# Nanobody mutations at a helix and loop site on a DUF6966 protein

The site on this DUF6966 domain-containing protein from the Telluria group posed a mixed chemical problem. Its helices presented aromatic, aliphatic and charged side chains, while an adjoining glycine-rich loop offered mostly backbone. All structures and binding outcomes described here came from computation rather than experiment.

Target sequence: MQENVQTVLLEMASLLRAYYDTDWGKAYEKLANYIVVSPDETARRILASYGGMGSINDVVLTSAGRPLIEENNRFDLLRSQLKRLCLNSLNGPSIS

Starting nanobody: QVQLQESGGGLVQAGGSLRLSCAASGNISSLSNMGWYRQAPGKEREFVAGIAWFGAKNYADSVKGRFTISRDNAKNTVYLQMNSLKPEDTAVYYCAVTVFVLSGGGYFEDYWGQGTQVTVSS

Predicted starting complex, target first:
């Protein structure tokens, strides 16, 4: 599960750096590194980026001031998948 | 138990500038997202600007290029620099903080300040 989350974070970070904002991309890269070492704490940090004004939910990918269609469709899927994976990791049944 | 205190509102002539501040106190997580909404008389509250816990920003189209949001994490304070003010910017400006709460399968809690009046005269 942590490796699935890491892969999603890295793809999102690449899209953010390319079509949104370097600080968002750097933050998601750091989260991708942390999810391997501290999965529960990092999942909480990821979810914290989903709430309120200026959250990851408000991101629209653009190039030259124009919204991108395919990239936003992909990002929407990744954003939903990331949230679901993190919630499942924190709220899911324990192995024991 | 987060408490928010806005300051910096007031009366200003069109074309002028104001800087709003909002200090958050209480048990605030460093993972909080902060931002500003505004509400003019007879209108719905609208988003103005937000800044994520890691510093990335977002703006309403109506204020892009004129307003700048920033935060000082050491002071748990968010700022809104408002330049080139117009009469249509007249509103009560509310500071907001959003935190993720894991309990109950996860949800977000919003905390709101009391608001500060900004009046832009023509």
């Amino acid at each position: 599960m942590q490796e699935n989350v890491q892969t999603v974070l890295l793809e999102m970070a690449s899209l953010l750096r390319a079509y949104y904002d370097t600080d968002w991309g750097k933050a998601y890269e750091k989260l991708a590194n942390y999810i391997v070492v501290s999965p529960d704490e990092t999942a909480r940090r990821i979810l914290a980026s989903y709430g309120g004004m200026g959250s990851i939910n408000d991101v629209v990918l653009t190039s030259a001031g124009r919204p991108l269609i395919e990239e936003n469709n992909r990002f929407d899927l990744l954003r939903s998948q990331l949230k679901r994976l993190c919630l499942n990791s924190l709220n899911g049944p324990s192995i024991s | 138990q987060v408490q928010l205190q806005e300051s910096g509102g007031g009366l200003v002539q069109a074309g002028g500038s104001l800087r709003l501040s909002c200090a958050a106190s209480g048990n605030i997580s460093s993972l909080s997202n902060m931002g500003w909404y505004r509400q003019a008389p007879g209108k719905e509250r609208e988003f103005v600007a937000g800044i994520a816990w890691f510093g990335a920003k977002n703006y309403a189209d109506s204020v892009k290029g004129r307003f700048t949001i920033s935060r000082d994490n050491a002071k748990n304070t968010v700022y809104l620099q408002m330049n080139s003010l117009k009469p249509e910017d007249t509103a009560v400006y509310y500071c907001a903080v959003t935190v993720f709460v894991l309990s109950g399968g996860g949800y977000f809690e919003d905390y709101w300040g009391q608001g500060t009046q900004v009046t832009v005269s023509s």

Residues were numbered sequentially along each chain, not by an antibody scheme. Each variant was compared with its parent sequence, the best design at that point.

## 1. F100→Y/F108→L

With F100→Y/F108→L in CDR3, the binder was predicted to bind worse. In the parent, F100 had contacted target L47 and A48, and F108 had covered target L47, Y50 and G51. The variant had no reliable pose, and neither mutation could be singled out.

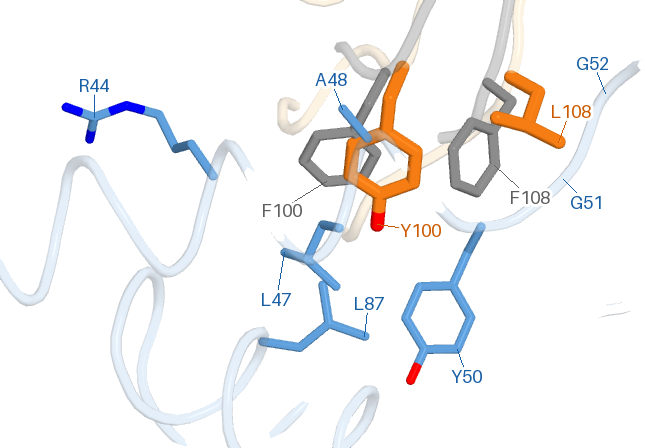
F100→Y/F108→L near target L47, A48, Y50 and G51, with old side chains gray, new ones orange and target residues blue. These views use one predicted model apiece and draw its polar contacts as dashes; the discussion ignores those that don't recur across predictions.

## 2. F108→I

With F108→I alone, modelled engagement of the target was poorer than the parent's. The complex could not be placed with confidence, but the decline suggested that a branched aliphatic chain replaced the flat ring poorly against target L47, Y50 and G51.

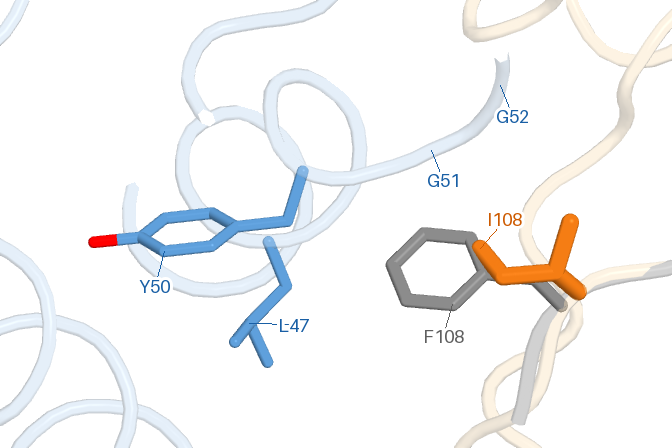
F108→I beside target L47, Y50, G51 and G52.

## 3. S29→D

S29→D in CDR1 seemed to diminish predicted affinity. The serine had made no persistent contact and the variant's pose was uncertain, so contacts did not explain the loss.

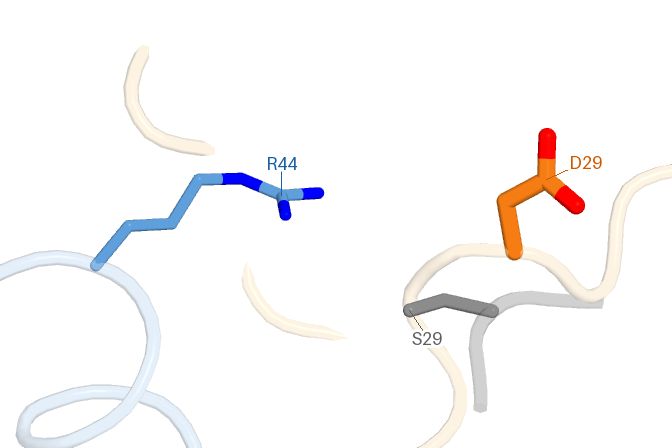
S29→D near target R44, with the variant laid onto the parent's pose.

## 4. F54→Y/F108→V

Introducing F54→Y/F108→V brought a decline in computed binding. In CDR2, F54 had rested against target W24, A27 and S49. No dependable pose emerged, and losing the ring at binder position 108 might have caused the decline regardless of the added hydroxyl.

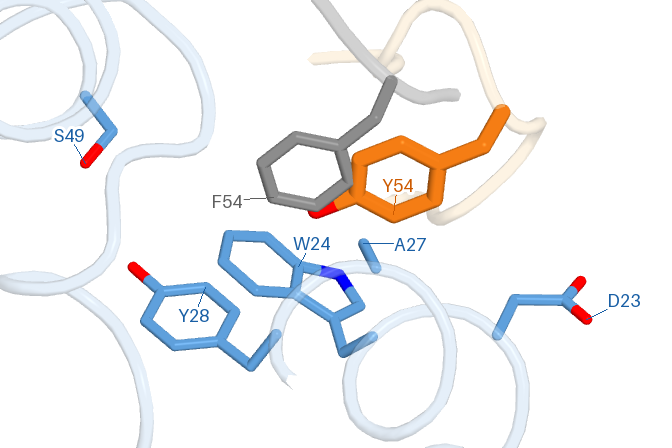
F54→Y beside target W24, A27 and S49.

## 5. A52→Q

Our calculations indicated that A52→Q in CDR2 strongly favored complex formation, and it was carried forward. Glutamine contacted target W24 as alanine had, while a hydrogen bond from the binder's G105 backbone to target N91 disappeared. The longer side chain may have filled space beside the indole, although no new contact accounted for so large a gain.

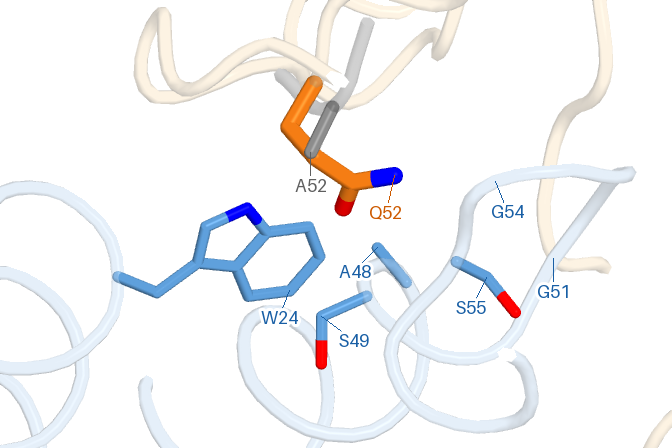
A52→Q among target W24, S49, G54 and S55.

## 6. T98→I/G105→R

With T98→I/G105→R in CDR3, the binder was expected to bind about as well, and the parent sequence was retained. The pose shifted, taking binder residue 98 from target G51 and G52 to R45. Binder G105 had grazed target L87 and N91, and arginine found no stable partner there.

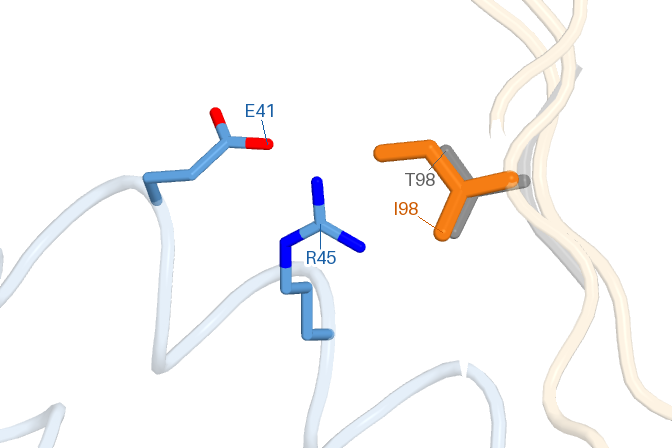
T98→I near target E41 and R45, with the parent laid onto the new pose.

## 7. W53→E/F108→V

With W53→E/F108→V, the target was engaged less well in the model. In CDR2, W53 had contacted target L31, R45 and A48 and hydrogen-bonded to the R45 backbone. Glutamate reached only R45, forming a salt bridge, while binder V108 merely skimmed the surface. The new charge pair apparently could not offset the loss of two aromatic side chains.

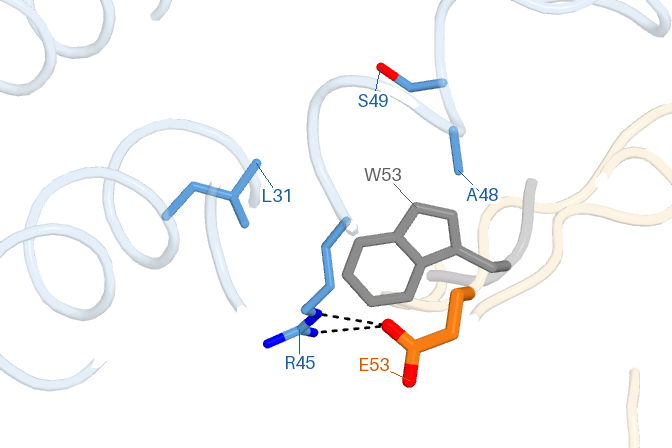
W53→E beside target L31, R45 and A48.

## 8. G105→A/F108→Y

G105→A/F108→Y appeared to enhance predicted affinity, and both mutations were kept. Tyrosine lay against target L47, Y50 and G51 and added a hydrogen bond to the L47 backbone. Alanine, like glycine, only brushed target L87 and N91. The hydroxyl was thus the likelier contributor, although neither mutation was tested alone.

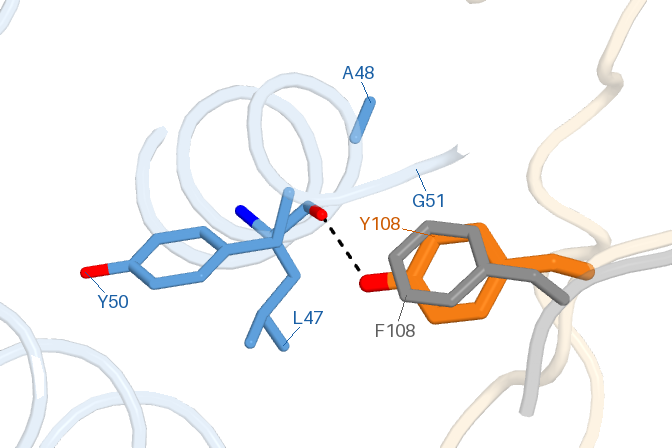
F108→Y beside target L47, A48, Y50 and G51.

## 9. N33→L

Introducing N33→L in CDR1 produced a large decline in computed binding. Asparagine had hydrogen-bonded to the backbone of target A48 and G51, which the similarly sized but nonpolar leucine could not do. Leucine touched target G52, the pose moved, and binder L31 lost target R45 and A48, suggesting that the amide had anchored the binder.

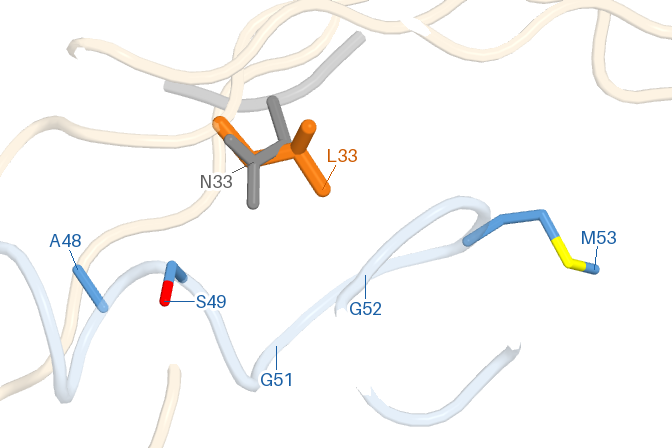
N33→L near target A48, G51 and G52.

## 10. Y108→N

Calculations indicated that Y108→N disfavored complex formation. Asparagine kept contact with target G51 but lost L47, Y50 and the backbone hydrogen bond. A polar group evidently did not suffice without the ring's reach and area, despite new contacts elsewhere with target L90 and N91.

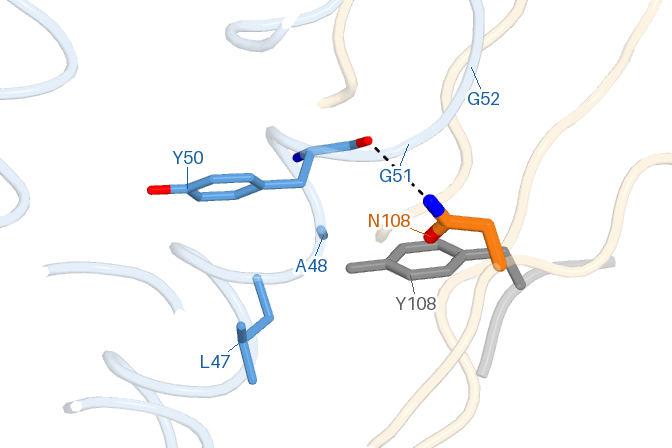
Y108→N beside target L47, Y50 and G51.

## 11. N58→Y

With N58→Y in CDR2, the binder was predicted to bind better, and this became the parent sequence. Tyrosine gave up a hydrogen bond to target Y20 but stayed against target G54, whose exposed backbone may suit a flat ring. Contacts also changed elsewhere, with binder L31, F100 and L102 gaining target R44, L87 and L90, respectively, so the benefit may have been partly indirect.

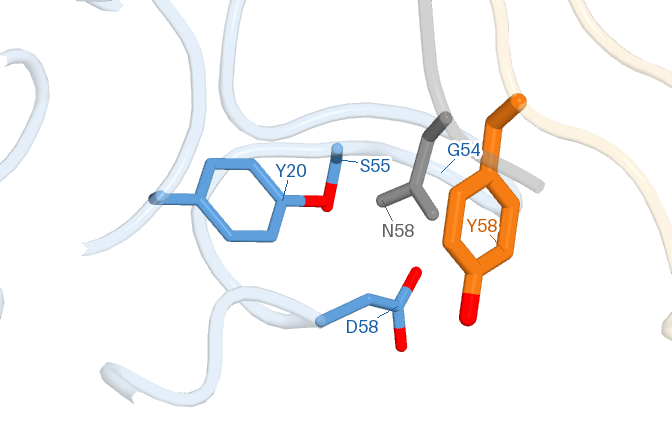
N58→Y near target Y20, G54 and S55.

## 12. L31→E

With L31→E in the binder's CDR1, modelled engagement fell below the parent's. Leucine had nestled against target R44, R45 and A48, whereas glutamate scarcely reached the latter two and formed no salt bridge. These arginines seemed to serve here as a packing surface more than as charge partners.

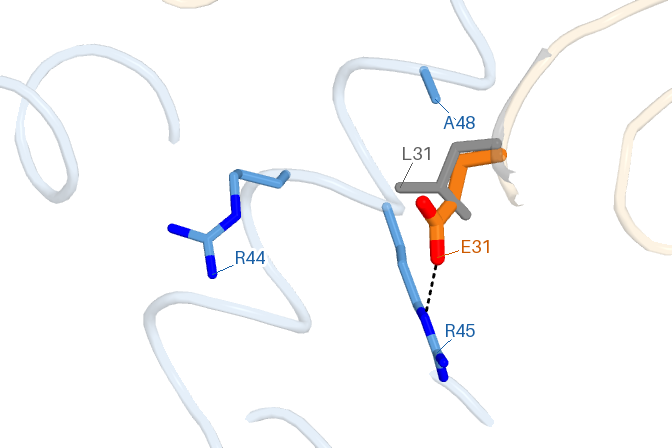
Binder L31→E beside target R44, R45 and A48.

## 13. W53→G

W53→G seemed to diminish predicted affinity sharply. Removing the indole eliminated the hydrogen bond to the target R45 backbone and nearly all packing at this position, and binder L31 lost target R44 and A48. The tryptophan probably supported neighboring contacts as well as its own.

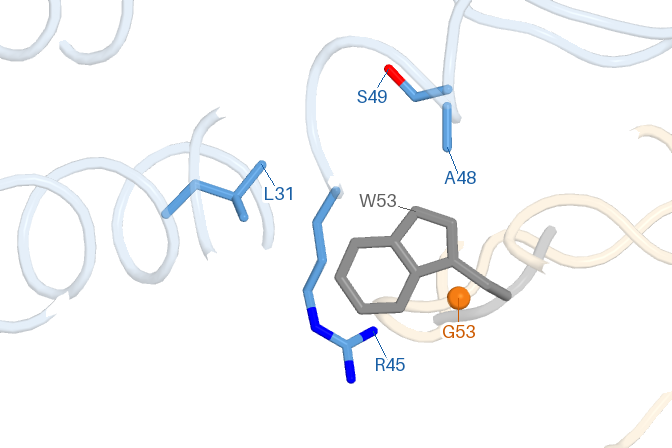
W53→G near target L31, R45 and A48.

## 14. Y58→W

Introducing Y58→W gave a steep drop in computed binding. Tryptophan retained target G54 and added Y20, while binder L31 lost target A48. The bulkier ring may have fitted poorly, but the contacts did not explain the size of the drop.

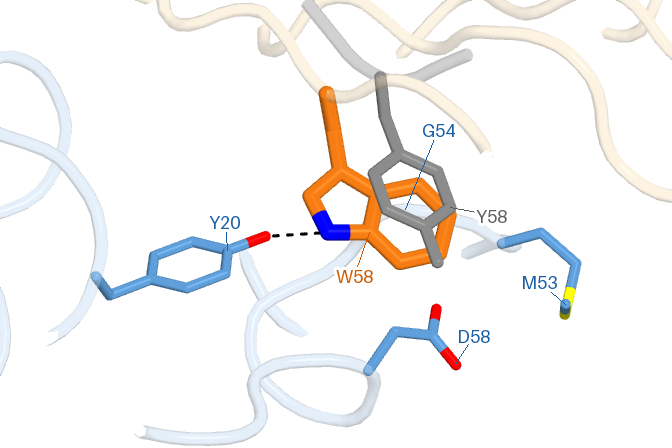
Y58→W beside target Y20, M53 and G54.

## 15. T98→L

Our calculations indicated that T98→L strongly disfavored complex formation. Threonine had sat against target G51 and G52, and leucine kept only G51. Together with the displacement of isoleucine in variant 6, this suggested that a small side chain fitted the loop best, although that earlier double mutant carried no net penalty.

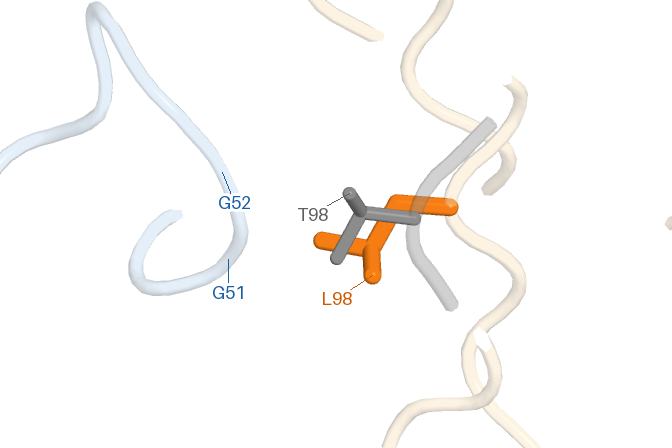
T98→L beside target G51 and G52.

## 16. Q52→I/F54→A

With Q52→I/F54→A, the binder was expected to bind worse. Binder residue 52 moved from target W24 to G54, and binder residue 54 kept target W24 but lost A27. The pose shifted and binder L31 lost its contacts. Reduced packing around target W24 was a plausible cause, with each mutation's share unresolved.

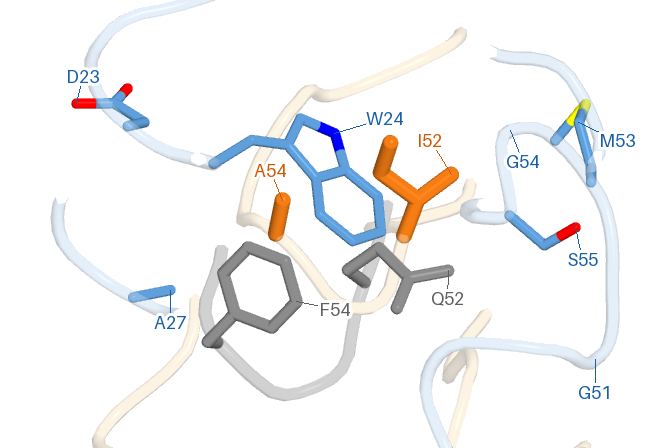
Q52→I/F54→A near target W24, A27 and G54.

## 17. G35→A/E109→R

G35→A/E109→R appeared to enhance predicted affinity, and both mutations were kept. Neither position, in CDR1 and CDR3 respectively, made lasting target contact before or after, and the binder's G104 backbone lost a hydrogen bond to target N91. The contacts therefore left the gain unexplained.

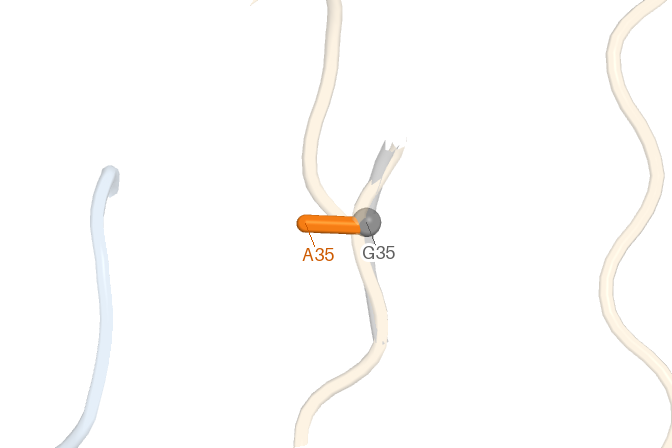
G35→A, with no target residue close enough to be drawn.

## Best design and target preferences

The best design carried G35→A/A52→Q/N58→Y/G105→A/F108→Y/E109→R. It had a confidently modelled interface and was predicted to bind far better than the starting nanobody.

Final sequence: QVQLQESGGGLVQAGGSLRLSCAASGNISSLSNMAWYRQAPGKEREFVAGIQWFGAKYYADSVKGRFTISRDNAKNTVYLQMNSLKPEDTAVYYCAVTVFVLSGAGYYRDYWGQGTQVTVSS

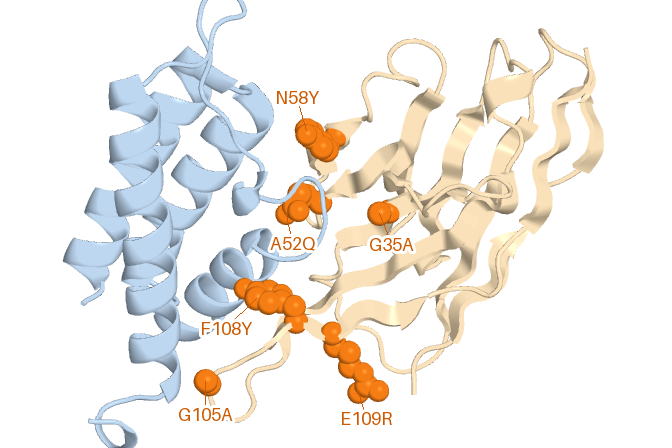
The final complex, with the target pale blue, the binder pale orange and side chains that differ from the start as orange spheres.

The predictions favored a binder that combined close packing with hydrogen bonds to the target backbone. Binder W53 and Y108 supplied both, and the N33 amide bridged helix and loop. Binder Q52 and F54 suited the surface around target W24, while the small T98 and the ring of Y58 suited the glycine-rich loop. Nonpolar binder residues L31, F47, F100 and L102 completed the interface.

The predictions argued against aliphatic or short side chains at binder position 108, removal of the indole at 53, leucine at 33 or 98, and tryptophan at 58. They also disfavored every variant that placed an acidic residue near target R44 or R45, where hydrophobic contact appeared to matter more than opposite charge.